Shaping a nanobody for a helical site on a NIPSNAP protein

The target was a NIPSNAP domain-containing protein from Burkholderiaceae: MEHIFIELWKFKDSWKNAGVDVRTQYVENLLPALQGLLSAGIEIVAWGYNDPGMDRRADYDAFGVYRMPNRALFDEFQKAVAGSGWYDYFEHVNAGGTLVSPPDMLRQHIQLVMPGAAPGSGN

The starting binder was a 121-residue nanobody: QVQLVETGGGLVQPGGSLRLSCTASGFTDGNAMAHWVRQAPGKGLEWLSGIFGSGDIGFYADSVKGRFTISRDNAKNTLYLQMNSLQPDDTAVYFCAKYGRVPGEPAQLYWGQGTQVTVSS

A model of the two together, with the target as the first chain:
């Protein structure tokens, strides 16, 4: 089942204060991981900078939006980001899950029905 | 200190098979994403395969898909590349690369020193 994954990040001082050479090396070392994600079937829908004038703006600098082909890759992507050292350099939050049609979403909001919890939740 | 040590390279005839191993030591987190990369004589680095931390999902460049299989044994901190149907064009130095963390340092991608694979009749 397809999952949408949304991430927001902003620069930590550790990234801002790193030299250009350190930042370049980190990004170059990230390229094989990026190739792997694309080869596994993860789609980058968009990367962008968070508009500074946006109403109700999240306090983050950039966003990424992905389509994940299944739950396994949705879970593995999170582990891959953590293991790459991303969080040493960036403040980061995630959102995402399976899709709900607009009619179903609105009906569920009226009835206050919350679809499934995170993995490992009991019945 | 962090070390990645590749083994299993050597000389093999066309159509043959080899299994490369890469054993990691000195990491505080051994379950991160890992890769195999090669460099043929006079060429740049070519990414071949990667595997997620769980070991359940491997992925491949088109040039090796169907012939090479990546796997890992997290209990042994070891990454494997099974290479079948080898051809002279597969002749290269093969490197493993793995994300890891040493205490007090940022996580980063570490590289082995490489192992030579030569496919020749």
């Amino acid at each position: 089942m397809e999952h949408i994954f949304i991430e927001l990040w902003k620069f930590k001082d550790s990234w801002k204060n790193a030299g250009v050479d350190v930042r370049t090396q980190y990004v170059e070392n990230l390229l094989p991981a990026l190739q792997g994600l694309l080869s596994a079937g993860i789609e980058i829908v968009a990367w962008g900078y968070n508009d500074p004038g946006m109403d109700r703006r999240a306090d983050y600098d950039a966003f990424g939006v992905y389509r994940m082909p299944n739950r396994a890759l949705f879970d593995e992507f999170q582990k891959a980001v953590a293991g790459s050292g991303w969080y040493d350099y960036f403040e980061h939050v995630n959102a995402g899950g399976t899709l709900v049609s607009p009619p179903d979403m609105l009906r569920q909001h009226i009835q206050l029905v919350m679809p499934g919890a995170a993995p490992g939740s009991g019945n | 200190q962090v070390q990645l040590v590749e083994t299993g390279g050597g000389l093999v005839q066309p159509g043959g098979s080899l299994r490369l191993s890469c054993t990691a030591s000195g990491f505080t987190d051994g379950n991160a994403m890992a890769h195999w990369v090669r460099q043929a004589p006079g060429k740049g680095l070519e990414w071949l395969s990667g595997i997620f931390g769980s070991g359940d999902i491997g992925f491949y460049a088109d040039s090796v898909k169907g012939r090479f299989t990546i796997s890992r044994d997290n209990a042994k901190n070891t990454l494997y590349l099974q290479m079948n149907s080898l051809q002279p064009d597969d002749t290269a130095v093969y490197f493993c690369a793995k994300y890891g963390r040493v205490p007090g340092e940022p996580a980063q991608l570490y590289w082995g020193q490489g192992t030579q694979v030569t496919v020749s009749s």

The site was mostly helical, formed by target residues from Tyr26 to Ala40 and from Ala72 to Tyr89. It mixed small residues such as Ala33, Gly36 and Gly83 with the hydrophobic Leu37 and Leu73 and the acidic Glu76 and Asp88. The nanobody met it with all three binding loops (CDR1, CDR2 and CDR3) and with framework Trp47. Numbering runs sequentially along each chain, with no antibody scheme applied.

All structures and outcomes here were computed, and none was measured. Each candidate was built from the best design so far, called the reference, and compared with it.

The first candidate, His35→Trp/Phe52→His/Tyr99→Ile, ranked far lower than the start. In the reference, His35 of CDR1 touched target Pro32, Phe52 of CDR2 sat among target Leu37, Ala40, Leu73, Glu76 and Ala80, and Tyr99 of CDR3 hydrogen-bonded to the backbone of target Asn29. The model could not place the altered nanobody reliably, and no single substitution could be blamed.

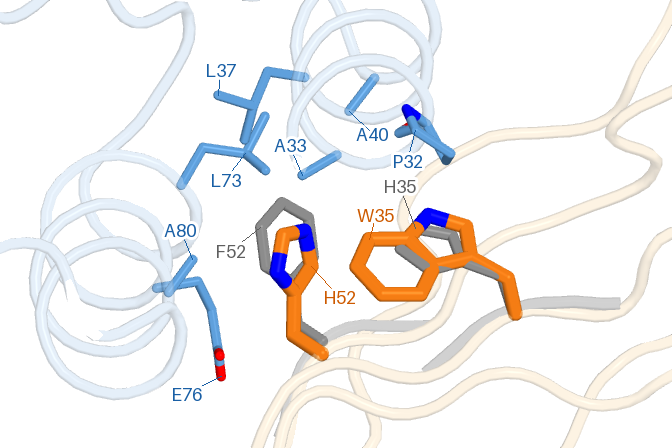
Phe52→His and His35→Trp are laid onto the earlier pose near target Pro32, Leu37 and Leu73, with old side chains gray, new ones orange and target residues blue. The close-ups each come from a single predicted structure, whose polar contacts are dashed; the text counts only contacts that most of the models share.

Phe52→Asn alone made binding far less likely, by the model. A small polar amide replaced the ring that had lain against the target's two leucines, and no dependable binding arrangement emerged. This suggested that the patch needed a large nonpolar partner.

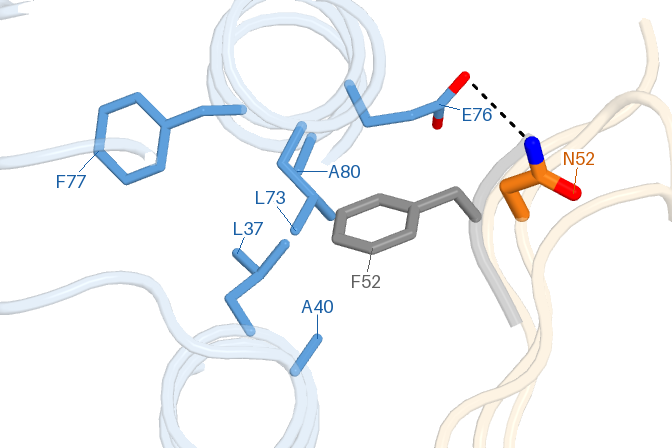
Phe52→Asn is shown with target Leu37, Leu73, Glu76 and Ala80.

Phe52→His/Ser54→Asn/Ala107→Gln ranked far lower. Besides making the ring at 52 smaller and more polar, it replaced Ser54, which had hydrogen-bonded to target Glu76, and CDR3's Ala107, whose backbone had bonded to target Asp88. The predicted complex was too uncertain to reveal new contacts, though losing Phe52 may have been enough.

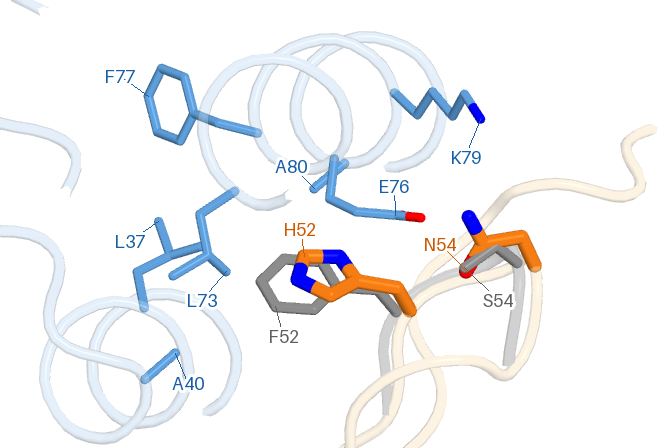
Phe52→His and Ser54→Asn are overlaid on the earlier pose beside target Leu37, Leu73 and Glu76.

Tyr99→Trp ranked higher and became the reference. Tyrosine had touched target Gly83 and Ser84 while bonding to the backbone of Asn29. Tryptophan gave up that bond and spread across target Tyr26, Asn29, Leu30 and Ser84, while binder Phe59 lost contact with target Ser39. In this design, at least, the broader ring's hydrophobic contact seemed to outweigh the losses.

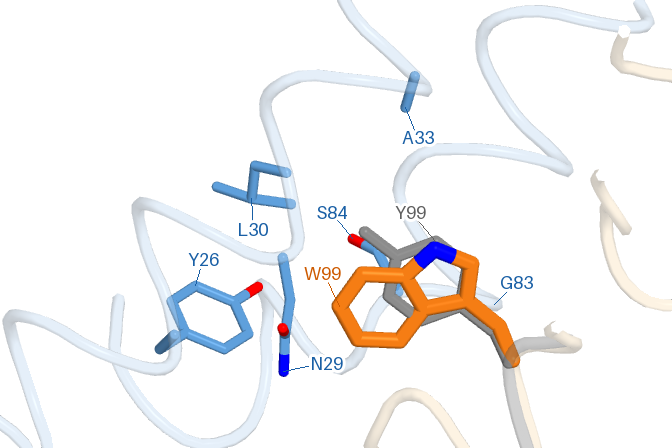
Tyr99→Trp appears among target Tyr26, Asn29, Leu30 and Ser84.

With Ala107→Asn, the model judged the nanobody less likely to bind. Asparagine kept the backbone bond to target Asp88, added a hydrogen bond to the backbone of target Gly83 and reached the neighboring Ser84 and Gly85. These gains did not explain the drop, although stripping water from an amide can cost more than a new bond repays.

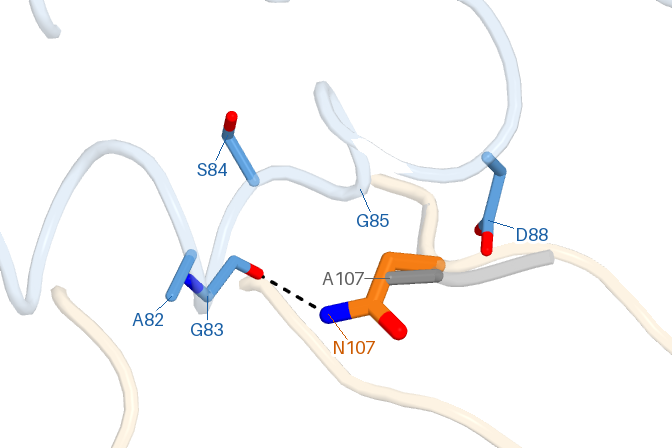
Ala107→Asn is drawn beside target Gly83, Ser84, Gly85 and Asp88.

Three CDR2 substitutions, Gly53→His/Ile57→Met/Phe59→Arg, together ranked far lower. In the reference, Gly53 grazed target Glu76, Ile57 rested on target Leu73 and Phe59 covered target Gly36. The candidate had no trustworthy placement. Crowding at 53 or a charge at the nonpolar position 59 could have been responsible, but neither was tested alone.

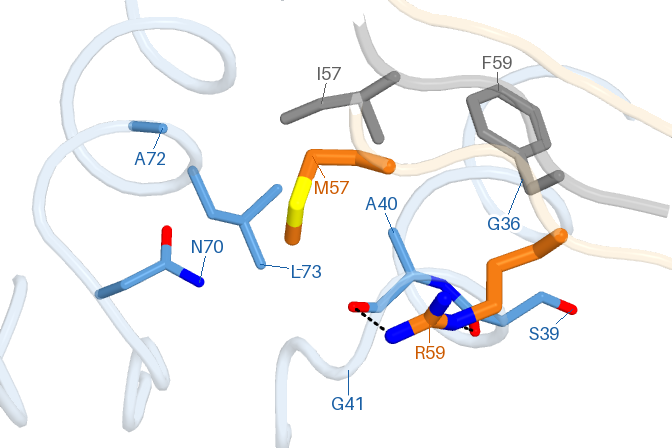
Phe59→Arg and Ile57→Met are shown near target Gly36, Ala40, Ala72 and Leu73.

Gly30→Ser/Ala32→Gly/Ala107→Val was more likely to bind, by the model, and all three substitutions entered the reference. Neither CDR1 position had made a steady contact before. Now Ser30 lay against target Gly83 and hydrogen-bonded to its backbone, while Gly32 brushed the same residue. Val107 kept the backbone bond to target Asp88 and covered target Ser84 and Gly85, as asparagine had, but with no polar side chain to bury.

Elsewhere, binder Met33 reached target Leu37, binder Trp47 and Phe59 picked up target Ser39, and binder Pro106 left target Asp88. A closer fit around the small target residues plausibly helped, but the credit belonged to the set.

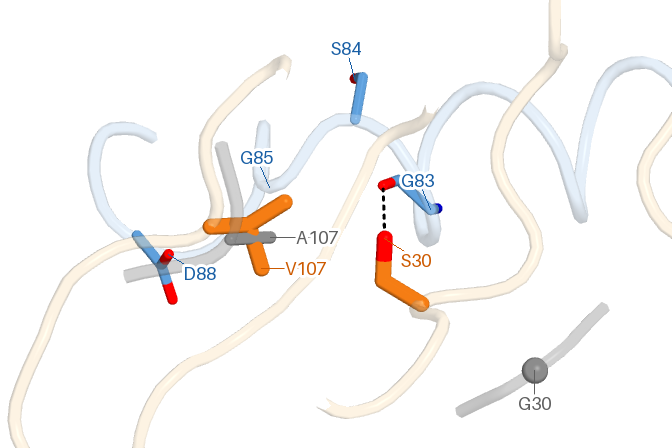
Ala107→Val and Gly30→Ser appear with target Gly83, Ser84, Gly85 and Asp88.

Next came Phe52→Tyr/Phe59→Leu/Trp99→Tyr, which ranked lower. Tyr52 and binder Met33 both lost target Leu37, Leu59 lost target Ser39, and Tyr99 regained its bond to target Asn29 while giving up Tyr26 and Leu30. Uncovering the target's Leu37 was one possible cause among these entangled effects.

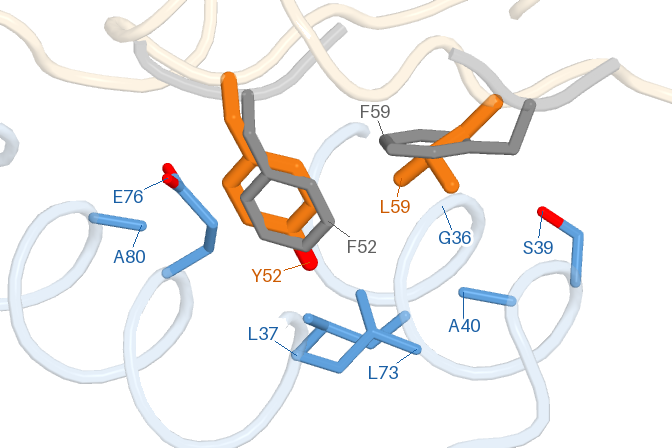
Phe52→Tyr and Phe59→Leu are drawn with target Gly36, Leu37, Ser39 and Leu73.

Phe59→Met raised the modelled likelihood of binding and was carried forward. Phenylalanine had touched target Gly36, Ser39 and Ala40. Methionine kept Gly36 and Ala40, and binder His35 gained contact with target Ala33. A flexible nonpolar chain may have followed this shallow helix surface better than a rigid ring.

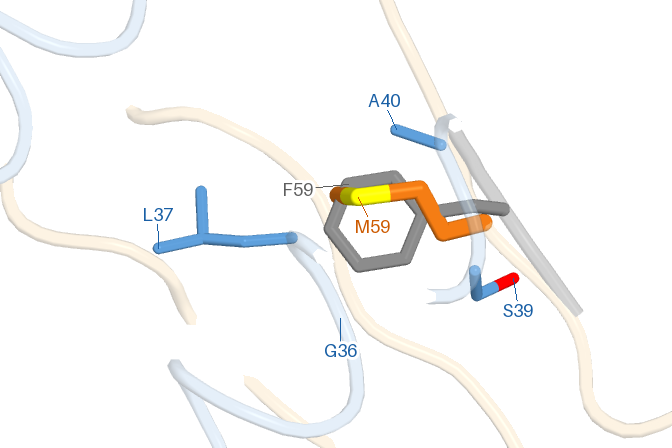
Phe59→Met is shown against target Gly36, Ser39 and Ala40.

The candidate with Gly32→Leu/His35→Val/Phe52→Leu ranked far lower. It added bulk near target Gly83, shortened the side chain over target Pro32 and Ala33, and removed the ring beside target Leu37 and Leu73. Any of these could have spoiled the fit, and the model found no convincing complex to show which.

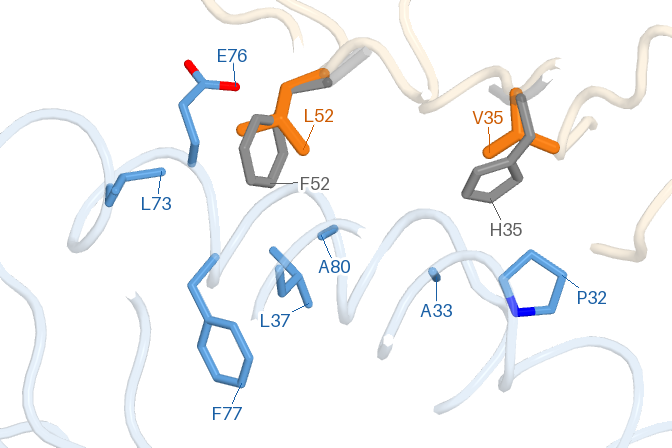
Phe52→Leu and His35→Val appear near target Pro32, Ala33, Leu37 and Leu73.

Arg101→Lys, in CDR3, left the ranking about the same and was not kept. Arginine had formed a salt bridge with target Asp88, whereas lysine, though also positive, held no lasting contact. The bridge apparently contributed little, as is common when water competes for both charges.

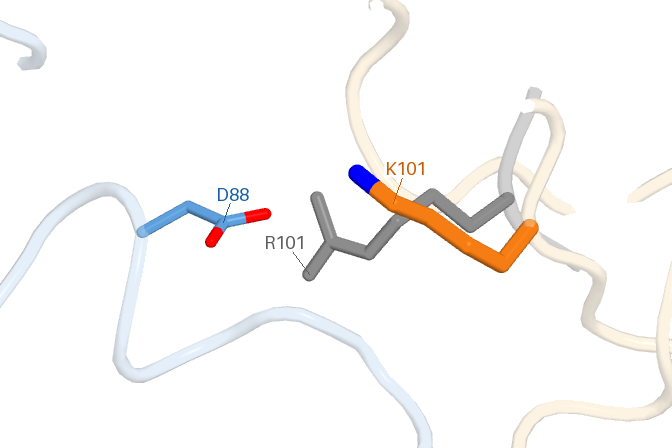
Arg101→Lys is drawn with target Asp88.

By the model, Met33→Glu/Glu105→Lys/Leu109→Met was far less likely to bind. In CDR3, position 105 still had no steady partner and position 109 still touched target Asn29. In CDR1, Glu33 kept target Ala33 but lost Leu37. Binder Ser30 also let go of target Gly83, which binder Trp99 now touched, and binder His35 lost target Ala33. A charge against a nonpolar surface was the likeliest cause, though it was not isolated.

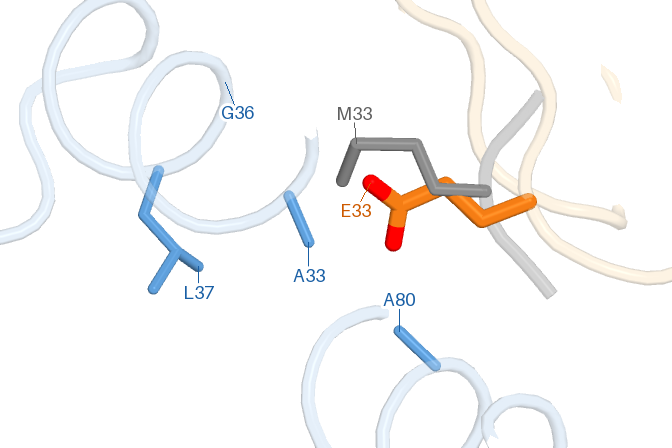
Met33→Glu is shown among target Ala33, Gly36, Leu37 and Ala80.

Arg101→Asn ranked about level with the reference, which stayed in place. The salt bridge to target Asp88 disappeared, as did binder Val107's backbone bond to that residue. Even the positive charge at 101 therefore seemed dispensable.

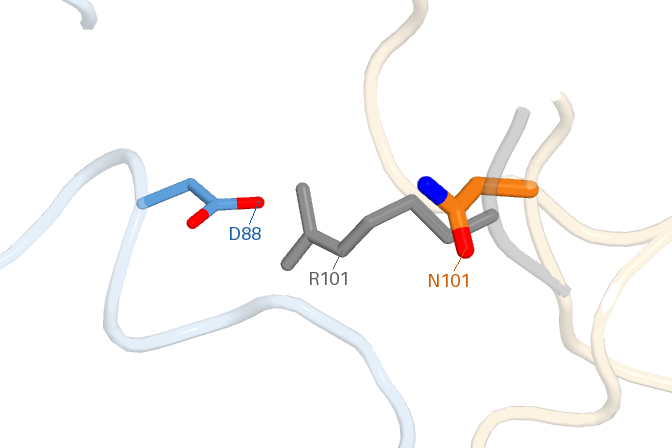
Arg101→Asn appears beside target Asp88.

Ser30→Thr was about as likely to bind in the model, and serine was retained. Threonine made the same contact and hydrogen bond with target Gly83, suggesting that either small hydroxyl side chain could serve that stretch of backbone.

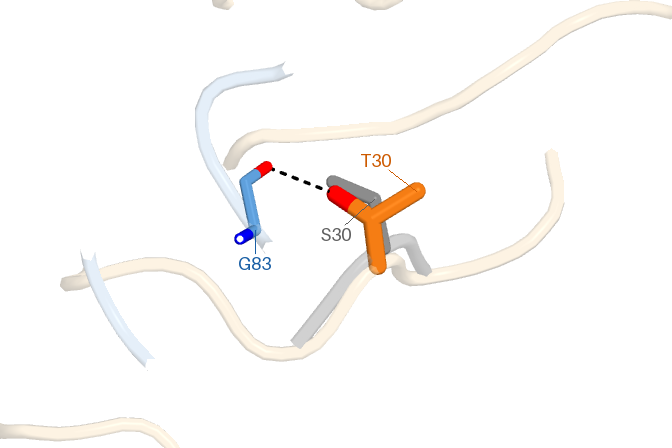
Ser30→Thr is shown next to target Gly83.

Trp99→Tyr, a return to the starting residue, ranked about the same, so tryptophan stayed. Tyrosine gave up target Tyr26 and Leu30, kept Ser84 and restored the hydrogen bond to the backbone of Asn29. Binder Met33 gained target Gly36 and Ala80, and binder Met59 gained target Ser39. Those additions may have compensated, and tryptophan's earlier advantage appeared to depend on the rest of the design.

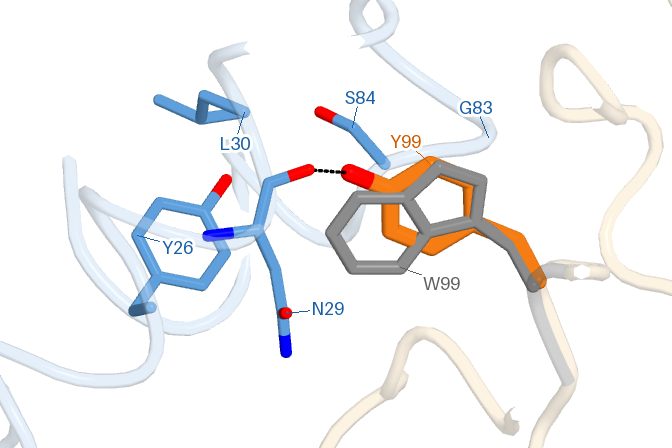
Trp99→Tyr is drawn among target Tyr26, Asn29, Leu30 and Ser84.

Gly32→Tyr lowered the ranking. Tyrosine pressed against target Gly83, which glycine had only skimmed, but binder Ser30 lost its contact and hydrogen bond there, and binder Met33 lost target Leu37. The bulky ring seemed to gain its contact by displacing its CDR1 neighbors.

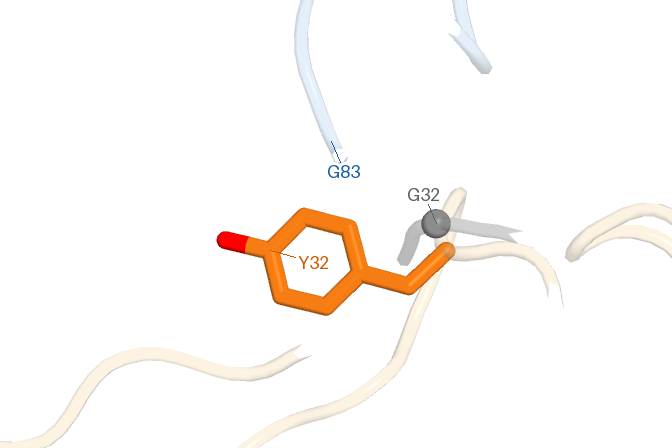
Gly32→Tyr appears beside target Gly83.

Met33→His made the nanobody less likely to bind, by the model. Histidine touched target Ala33 and Leu37 just as methionine had, so the contacts did not account for the difference. A rigid, partly polar ring may simply have suited this nonpolar spot less well.

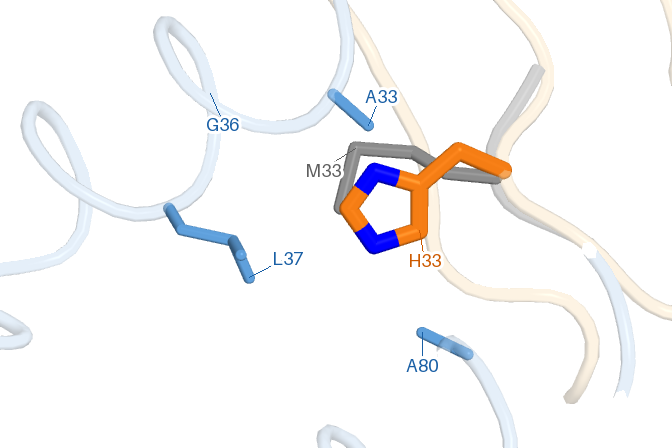
Met33→His is shown with target Ala33, Gly36, Leu37 and Ala80.

Ser30→Asp/Met33→Gln/Ile57→Leu ranked far lower. Asp30 lost serine's hold on target Gly83, Gln33 kept target Ala33 but not Leu37, and Leu57 kept target Leu73 but not Ala72. The three losses could not be weighed separately, although another polar replacement for Met33 had coincided with a drop.

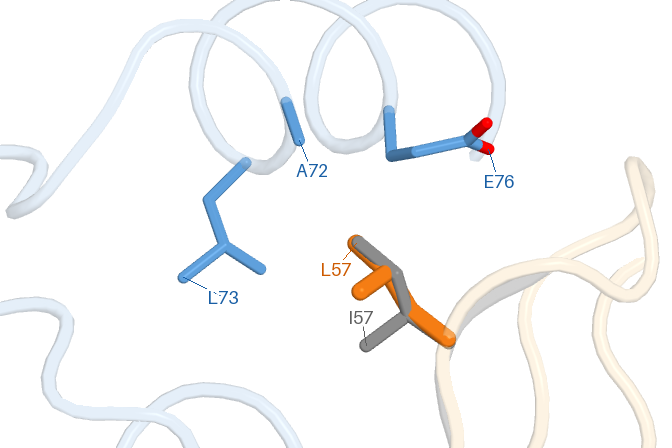
Ile57→Leu is drawn near target Ala72, Leu73 and Glu76.

The best design overall carried Gly30→Ser/Ala32→Gly/Phe59→Met/Tyr99→Trp/Ala107→Val. It ranked far higher than the start, and its interface was predicted with confidence.

Its sequence was: QVQLVETGGGLVQPGGSLRLSCTASGFTDSNGMAHWVRQAPGKGLEWLSGIFGSGDIGMYADSVKGRFTISRDNAKNTLYLQMNSLQPDDTAVYFCAKWGRVPGEPVQLYWGQGTQVTVSS

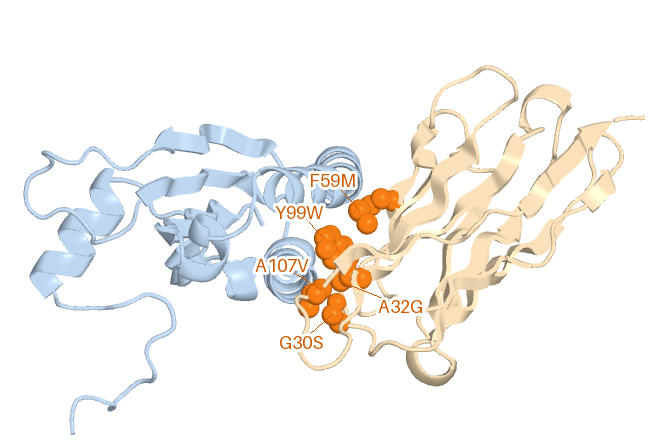
The whole final complex is shown with the target pale blue, the binder pale orange and the side chains that differ from the start as orange spheres.

The predictions favored a binder that covered the target's Ala33, Leu37 and Leu73 with nonpolar side chains, above all Phe52 and Met33. Every candidate that replaced either ranked lower. Around them, the model preferred a flexible methionine at 59 over target Gly36 and Ala40, and a large aromatic ring at 99 beside target Asn29, where tyrosine eventually matched tryptophan. Binder His35, Trp47, Ser54 and Ile57 also lined the interface, but none was varied alone.

Near target Gly83 to Gly85, the favored combination was a small hydroxyl side chain at 30, glycine at 32 and valine at 107, while the salt bridge from position 101 to target Asp88 appeared optional. The predictions argued against polar or charged residues at 33 and 52, bulk at 32 and an amide at 107, even where the substitution added a contact.